Shank1 and a nanobody: reading an interface one change at a time

The target is SH3 and multiple ankyrin repeat domains protein 1, and the binder is a nanobody, a single antibody domain that makes contact mainly through three loops, CDR1, CDR2 and CDR3. The site poses a mixed chemical problem. Greasy and aromatic side chains offer places to bury carbon, but basic residues sit among them, along with a few acidic ones. A binder has to cover the greasy parts without stranding a charge or setting like charges against each other. Everything below, poses and binding verdicts alike, was worked out by computer, and none of it was measured.

Target sequence: GPLGSDYIIKEKTVLLQKKDSEGFGFVLRGAKAQTPIEEFTPTPAFPALQYLESVDEGGVAWRAGLRMGDFLIEVNGQNVVKVGHRQVVNMIRQGGNTLMVKVVMVTRHPDM

Starting nanobody: QVQLQESGGGLVQAGGSLRLSCAASGSDFIILSTDWDRQAPGKQRELVATILSDGSTNYADSVKGRFTISRDNAKNTVYLQMNSLKPEDTAVYYCNALILEPDGPPRRYWGQGTQVTVSS

Folding the sequences together gives this model.
Amino acid sequence: GPLGSDYIIKEKTVLLQKKDSEGFGFVLRGAKAQTPIEEFTPTPAFPALQYLESVDEGGVAWRAGLRMGDFLIEVNGQNVVKVGHRQVVNMIRQGGNTLMVKVVMVTRHPDM
Amino acid sequence: QVQLQESGGGLVQAGGSLRLSCAASGSDFIILSTDWDRQAPGKQRELVATILSDGSTNYADSVKGRFTISRDNAKNTVYLQMNSLKPEDTAVYYCNALILEPDGPPRRYWGQGTQVTVSS
């Protein structure tokens, strides 16, 4: 298992703008905790319920720096760490062609 | 279900080089990062190198400039190129990765290890 709190969290906040005729270029997936959503407690290794399952190379999200495995922390200024998949998708849709998102990427610290 | 398989270990003289490989297999998973750790007899396991999904890398001070971690996405394989090897690099090297699967929390998977022995 993981060795305590030796994970590094790299945060990214990006603004995505797309045309009507295209998507943002990512697939969102809900990771399942082994507890109900109301009891989910973020950890450095599991910081949020929603993550990017894939990011289309060359697409809107890719060009902004989003990558596969990024966990969604905020959507349009609202915290989504404990928010279910359908609600997050709806929040993204409410912004139309514009999406501001904060994500984190998780890894281990080599010197810890 | 994910499996990690290391290869490329062996016996080499000091100053030599080896390339370790770590092949990941399975379905329906996301690799957040892939690491190489090592453990010498009687010593604690140490993290040697990390590569993230965006290609960024980190290294332990003891191997900087000598070791390079890299990834071949077409082969789903991560490598550790080890140059200018020293007897103190002698250890079992373990590939390991932080992995997301759809039905559970992120988990760290470990390979079985490959022996690297550097003779003087």

Both chains are numbered straight along the sequences shown, not by an antibody scheme. Each variant is built on the incumbent, the best design so far. Try to answer each question before reading on.

L52Y + R108H: keep or toss, binding-wise? In the starting design, L52 in CDR2 packs against target M105 and T107. The binder's R108, in CDR3, sits near the target's own R108, positive facing positive. Toss; predicted binding worsens, and the starting design remains the incumbent. The model settles on no dependable pose, so there are no new contacts to read, and the two mutations can't be separated.

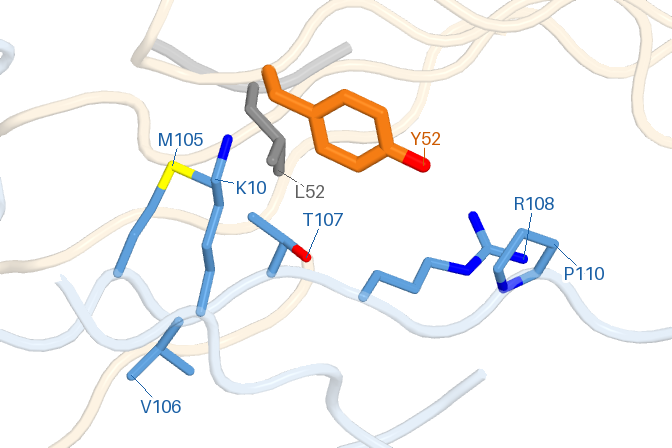
L52Y near target residues M105, T107 and R108, with the old side chain gray, the new one orange and the target blue. Each close-up shows one of several predicted models, with close polar atoms joined by dashes; the description keeps to bonds found in a majority of the models.

Would the I30V + S33Q + D103S variant be preferred over the incumbent for engaging the target? I30 and S33 are in CDR1, D103 in CDR3. I30 packs on target Y51, E53 and M68, while S33 and D103 make only slight contact, with V106 and T107 and with K32 respectively. No; the incumbent is predicted to bind far better. Again there is no trustworthy pose, and nothing shows which of the three mutations does the damage.

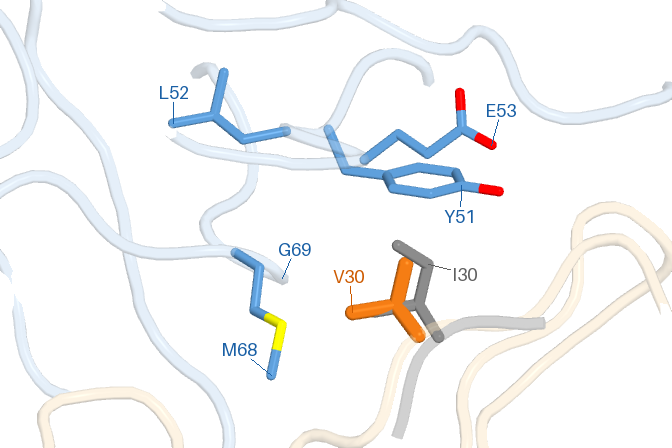
I30V near target residues Y51, E53 and M68.

Is D35K likely to be harmful to binding? D35, in CDR1, forms a salt bridge with target R108. Yes, it is predicted to be severely harmful, and the incumbent stands. No reliable pose emerges, but the mutation is alone here, so the loss belongs to it. The likely reason is charge: lysine would put a positive group where a negative one had met an arginine.

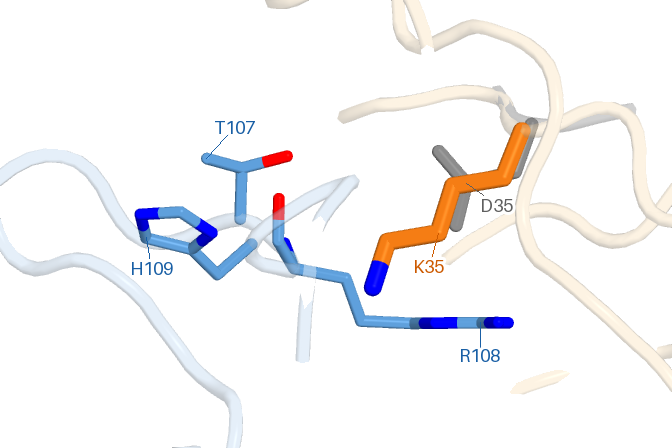
D35K, laid onto the earlier design's pose, near target residues T107, R108 and H109.

True or false: with S33F + G104D, the binder no longer binds the target as well as the incumbent. S33 in CDR1 only grazes target V106 and T107, and G104 in CDR3 only grazes K32. False; it is predicted to bind better, so both mutations are carried forward. F33 now packs on Y7, V106, T107 and R108, and D104 hydrogen-bonds to Q34, although binder N96 loses its hydrogen bond to target R108. The large aromatic side chain probably buries surface that serine left open, but the two mutations share the credit.

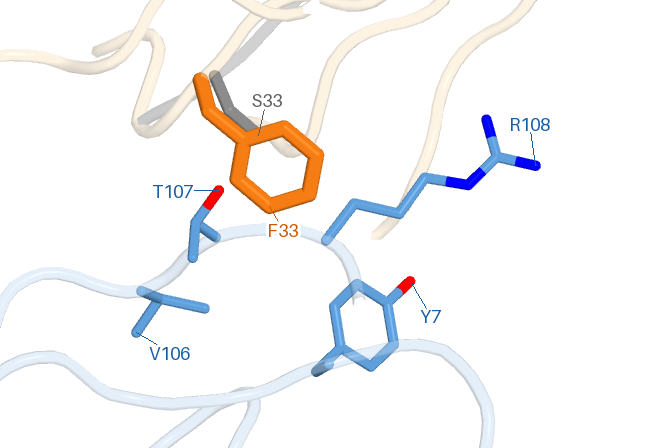
S33F near target residues Y7, V106, T107 and R108.

Relative to the incumbent, would N58Q + P102D be expected to raise or lower binding to the target? N58, in CDR2, lies close to target K10 without gripping it. P102, in CDR3, packs on R29 and shares a backbone-to-backbone hydrogen bond with K32. Neither; predicted binding is about the same, and the incumbent is kept. Q58 still makes only light contact, now with K10 and P110, and D102 makes light contact with R29 and Y51. Binder P106 picks up packing on A45, which may offset what P102 gave up.

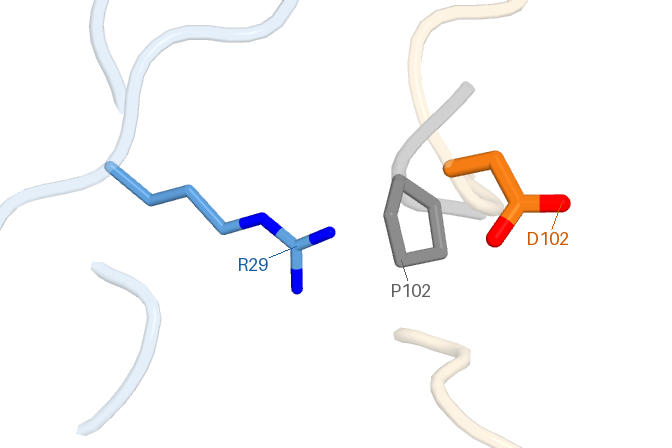
P102D near target residue R29.

S53N + L100E: keep or toss, binding-wise? S53, in CDR2, skims target R67, M68, D70 and M105. L100, in CDR3, packs on Y51 and F71, two aromatic residues. Toss; predicted binding falls sharply. The new pose can't be trusted, so the contacts explain nothing directly. A charged glutamate is a plausible misfit against two aromatic rings, though S53N may contribute too.

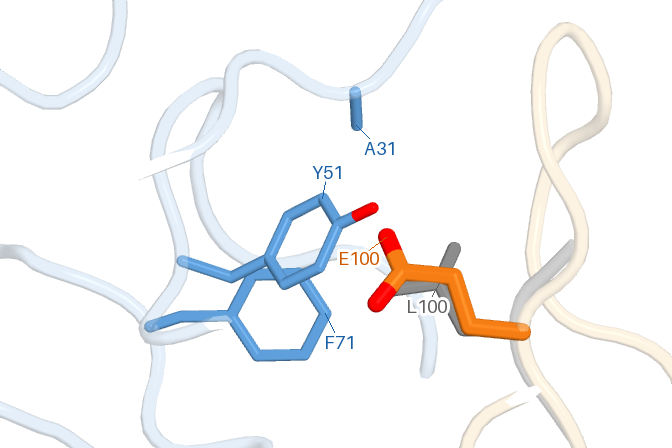
L100E, laid onto the earlier design's pose, near target residues A31, Y51 and F71.

Would the F33Y variant be preferred over the incumbent for engaging the target? F33 packs on target Y7, V106, T107 and R108, and tyrosine differs from it only by an added hydroxyl. No; the incumbent is predicted to bind better. Y33 packs on the same four residues, and binder N58 even gains packing on P110. The contacts therefore don't account for the loss; a polar hydroxyl placed in a mostly greasy contact may carry a cost they don't show.

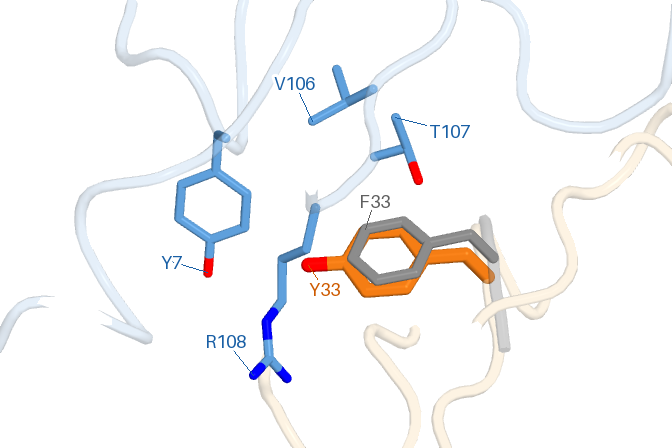
F33Y near target residues Y7, V106, T107 and R108.

Is L100T likely to be harmful to binding? L100 still packs on target Y51 and F71, and threonine is smaller and more polar. Yes, it is predicted to be harmful, and the incumbent stands. T100 keeps Y51 but loses F71. Binder N96 regains its hydrogen bond to target R108, yet that doesn't make up the difference. Lost greasy contact is the likely reason.

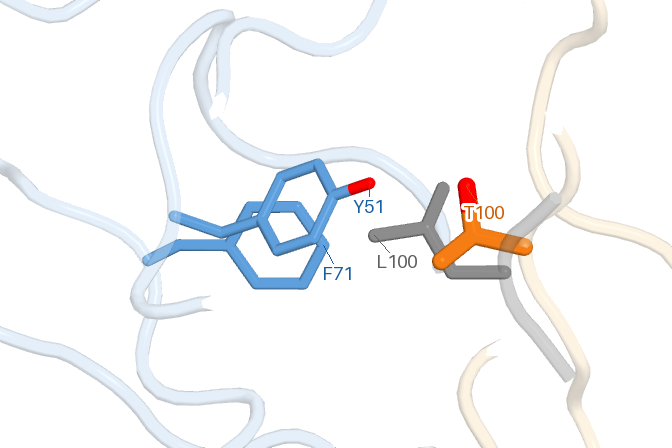
L100T near target residues Y51 and F71.

True or false: with L52Y, the binder no longer binds the target as well as the incumbent. L52 now packs on target K10, M105 and T107. The same mutation appeared earlier beside R108H, but there position 33 was still serine and position 104 glycine. False; it is predicted to bind better, and Y52 is carried forward. Y52 keeps M105 and T107, and its side chain hydrogen-bonds to the backbone of target R108. Tyrosine probably suits this spot because it offers both a ring and a polar group, even though binder D37 loses its salt bridge with target R108.

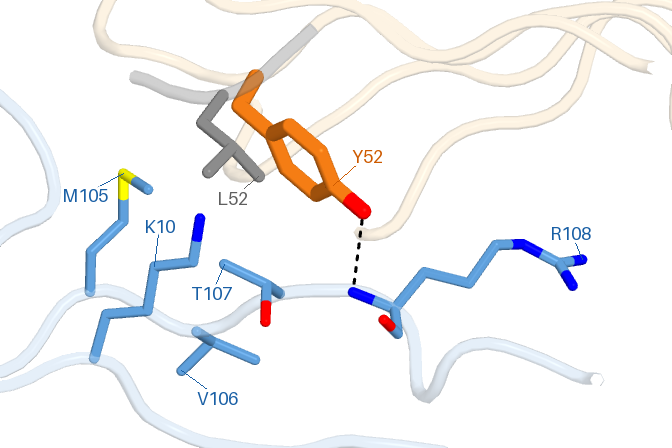
L52Y near target residues K10, M105, T107 and R108.

Relative to the incumbent, would D35Y + L98M + P105I be expected to raise or lower binding to the target? D35 packs on and salt-bridges target R108. In CDR3, L98 packs on Y7 and P105 on F46. Lower it, by a wide margin in the prediction. No dependable pose comes back, and with three mutations at once the fault can't be assigned.

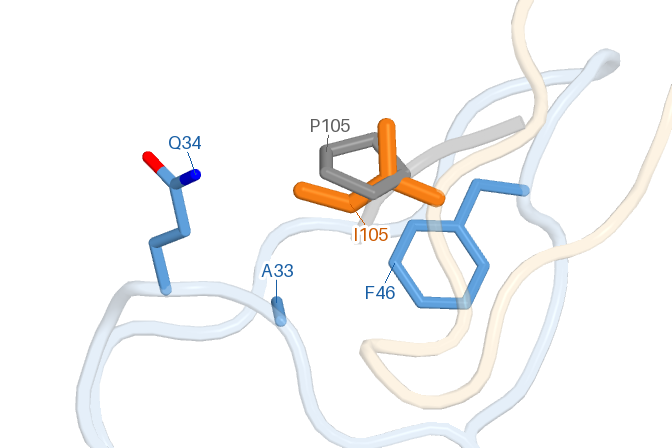
P105I, laid onto the earlier design's pose, near target residues A33, Q34 and F46.

F33Y + D104R: keep or toss, binding-wise? F33 packs on target Y7, V106, T107 and R108, and D104 hydrogen-bonds to Q34. Toss; predicted binding is far worse. Y33 now packs only on Y7 and R108, while R104 merely brushes F46. F33Y was already predicted to cost binding alone, so the deeper drop may reflect the lost hydrogen bond to Q34 as well.

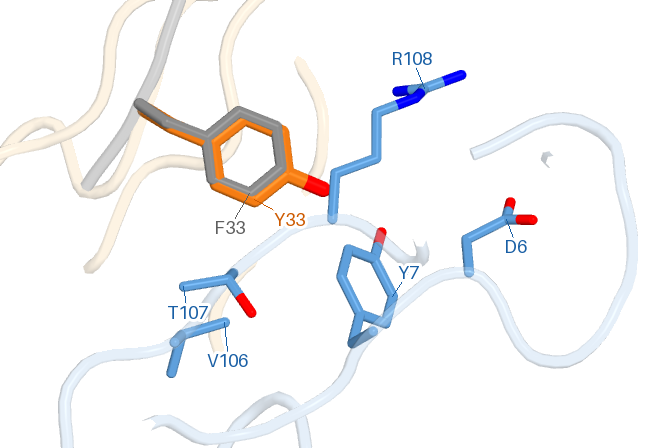
F33Y near target residues Y7, V106, T107 and R108.

Would the S53A + L100F variant be preferred over the incumbent for engaging the target? S53 only touches target M68 and M105 lightly, while L100 packs on Y51 and F71. No; the incumbent is predicted to bind far better. F100 packs on A31, F46, Y51 and F71, more residues than leucine reached. Elsewhere, D35 no longer packs on target R108 and D104 loses its hydrogen bond to Q34. Perhaps the bulkier ring disturbs its surroundings, but S53A is not ruled out.

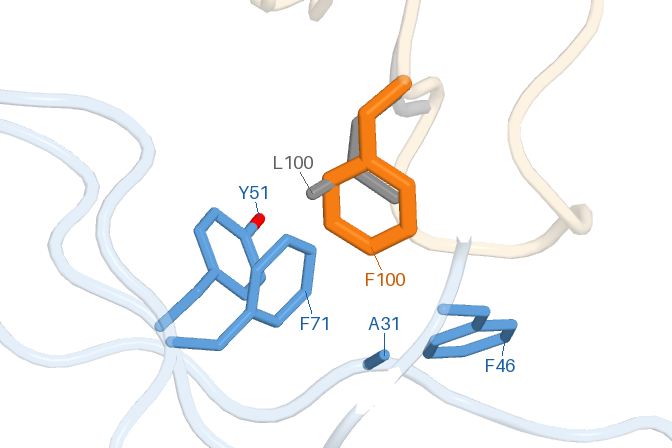
L100F near target residues A31, F46, Y51 and F71.

Is D35A + D54G + L100I likely to be harmful to binding? D35 packs on and salt-bridges target R108, D54 in CDR2 packs on M105, and L100 packs on Y51 and F71. No, it is predicted to be beneficial, and all three mutations are carried forward. I100 keeps both aromatic partners, while A35 and G54 make only light contact. The pose shifts: binder D37 now salt-bridges target R108, N96 hydrogen-bonds to it, and S53 packs on M68, while D28 loses its salt bridge with R29 and I30 its packing on Y51. D37 may be taking over the charge pairing that D35 supplied, but no single mutation earns the credit.

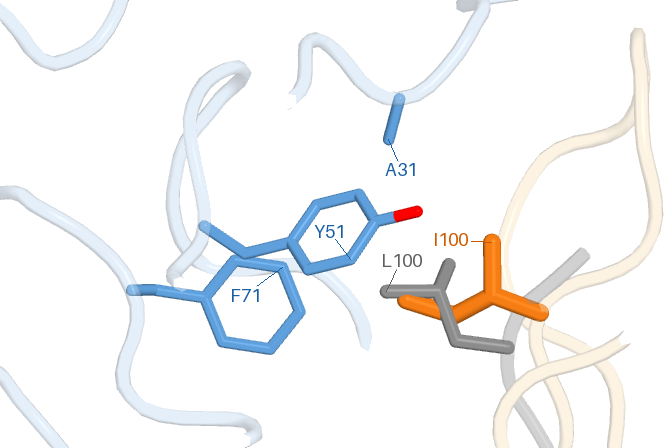
L100I near target residues A31, Y51 and F71.

True or false: with I30V + R108H, the binder no longer binds the target as well as the incumbent. I30 now only grazes target Y51 and E53. The binder's R108 salt-bridges D6, hydrogen-bonds to Y7 and packs on Y7 and the target's R108, despite the like charge there. True; it is predicted to bind less well. V30 packs on Y51 and M68, and H108 keeps Y7 but not the salt bridge with D6. That lost charge pair may matter, though the mutations aren't separated.

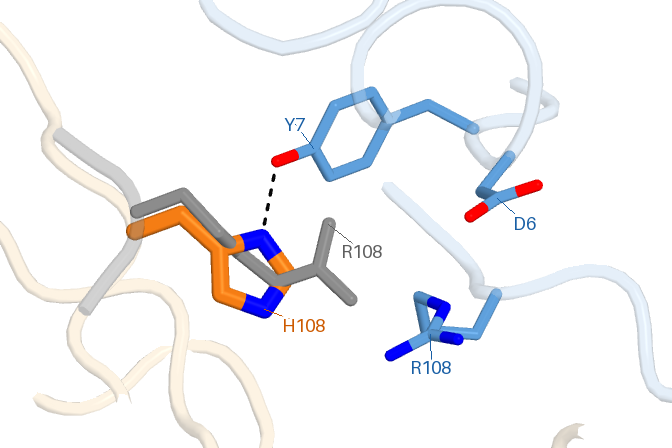
R108H near target residues D6, Y7 and R108.

Relative to the incumbent, would L32I + S53G + R108H be expected to raise or lower binding to the target? L32, in CDR1, packs on target G69 and F71. S53 packs on M68 and its side chain hydrogen-bonds to that residue's backbone, and the binder's R108 engages D6, Y7 and target R108. Neither; predicted binding is about the same, and the incumbent is kept. I32 adds V106, G53 barely reaches M68, and H108 hydrogen-bonds to S5 and Y7. D28 regains its salt bridge with R29, while Y52 loses its hydrogen bond to the backbone of target R108. Gains and losses may simply cancel.

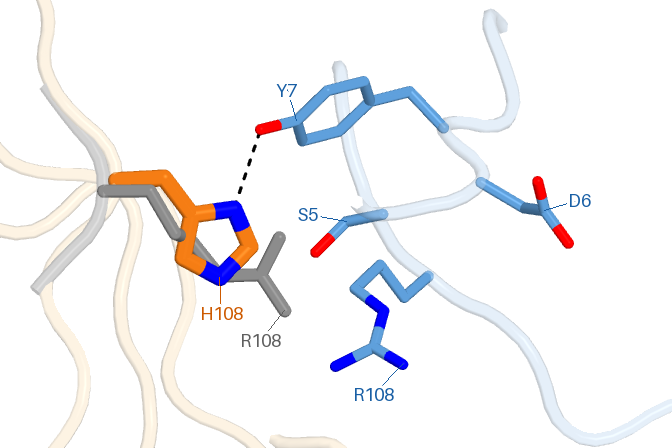
R108H near target residues S5, D6, Y7 and R108.

Y52F + D104A: keep or toss, binding-wise? Y52 packs on target M105 and T107 and hydrogen-bonds to the backbone of R108; D104 now only skims K32. Toss; predicted binding worsens. F52 packs on T107 alone, and A104 still skims K32. Phenylalanine has no hydroxyl with which to make that hydrogen bond, a likely part of the loss.

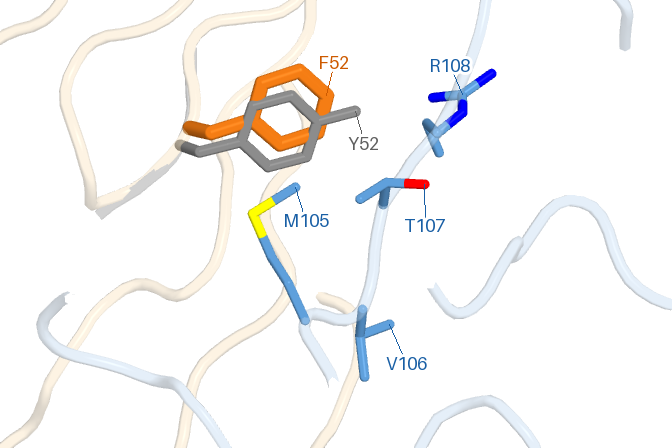
Y52F near target residues M105, T107 and R108.

Would the I30V + I31E + L32I variant be preferred over the incumbent for engaging the target? All three positions are in CDR1: I30 grazes target Y51 and E53, I31 has no steady contact, and L32 packs on G69 and F71. No; the incumbent is predicted to bind far better. The pose shifts, with V30 now on R108 and I32 on F46 and F71. S53, L98 and P105 lose their packing on M68, A45 and Q34. The interface is disrupted broadly, and no one mutation can be blamed.

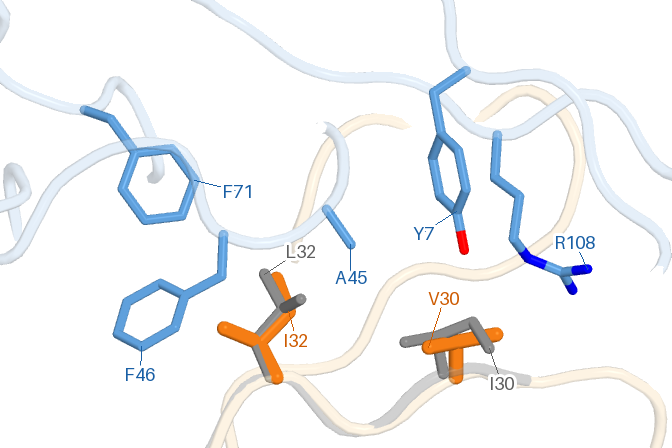
L32I and I30V, with the old binder laid onto the new pose, near target residues F46, F71 and R108.

Is F33A + Y52L likely to be harmful to binding? F33 packs on target Y7 and R108, while Y52 packs on M105 and T107 and hydrogen-bonds to the backbone of R108. Yes, it is predicted to be severely harmful. The binder lands in a different pose, with A33 on F46 and L52 on F40 and F46. Removing two aromatic side chains at once probably takes away much of what holds the original pose.

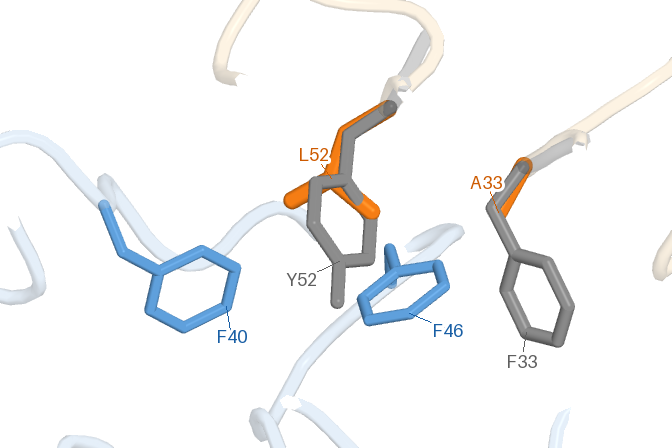
Y52L and F33A, with the old binder laid onto the new pose, near target residues F40 and F46.

The overall best is therefore the incumbent left standing: the starting nanobody with S33F, G104D, L52Y, D35A, D54G and L100I. It is predicted to bind far better than the start.

Final nanobody: QVQLQESGGGLVQAGGSLRLSCAASGSDFIILFTAWDRQAPGKQRELVATIYSGGSTNYADSVKGRFTISRDNAKNTVYLQMNSLKPEDTAVYYCNALIIEPDDPPRRYWGQGTQVTVSS

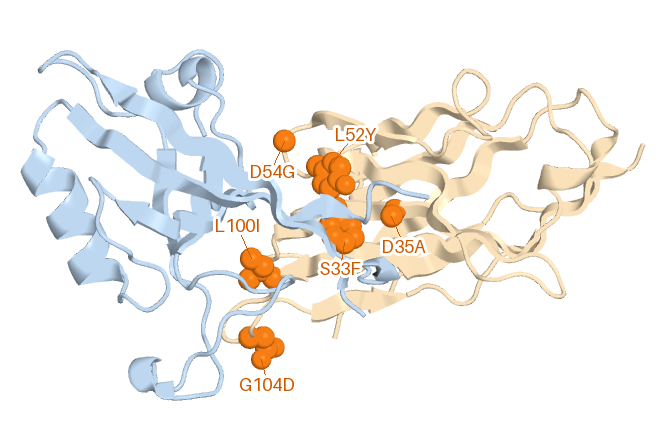
The whole final complex, with the target pale blue, the binder pale orange and the side chains that differ from the start as orange spheres.

What does this target want from a binder? At position 33, the predictions favor phenylalanine, set against target Y7 and R108; tyrosine alone costs binding, and alanine fails in company with Y52L. At position 52 they favor tyrosine, which pairs a ring for M105 and T107 with a hydrogen bond to the backbone of R108. Leucine is weaker there, and phenylalanine looks weaker too, though it was tried only beside D104A.

Position 100 needs a medium-sized, greasy side chain against Y51 and F71. Leucine and isoleucine both serve, threonine gives up contact, and glutamate and phenylalanine appear only in variants that fall sharply. Near target R108, avoid a positive charge at position 35. Alanine is acceptable there in the final design, where D37 supplies the salt bridge.

Other lessons are looser. I30V appears only in losing combinations, never alone, so leaving isoleucine in place is the cautious choice. R108H shows up in two weaker variants and one neutral one, so its own effect stays open. At position 53, asparagine and alanine accompany steep losses but glycine a neutral result, each alongside other mutations. In short, the predictions favor aromatic and greasy side chains over the target's greasy patches, acidic ones facing its arginine, and caution about changing several contact residues at once.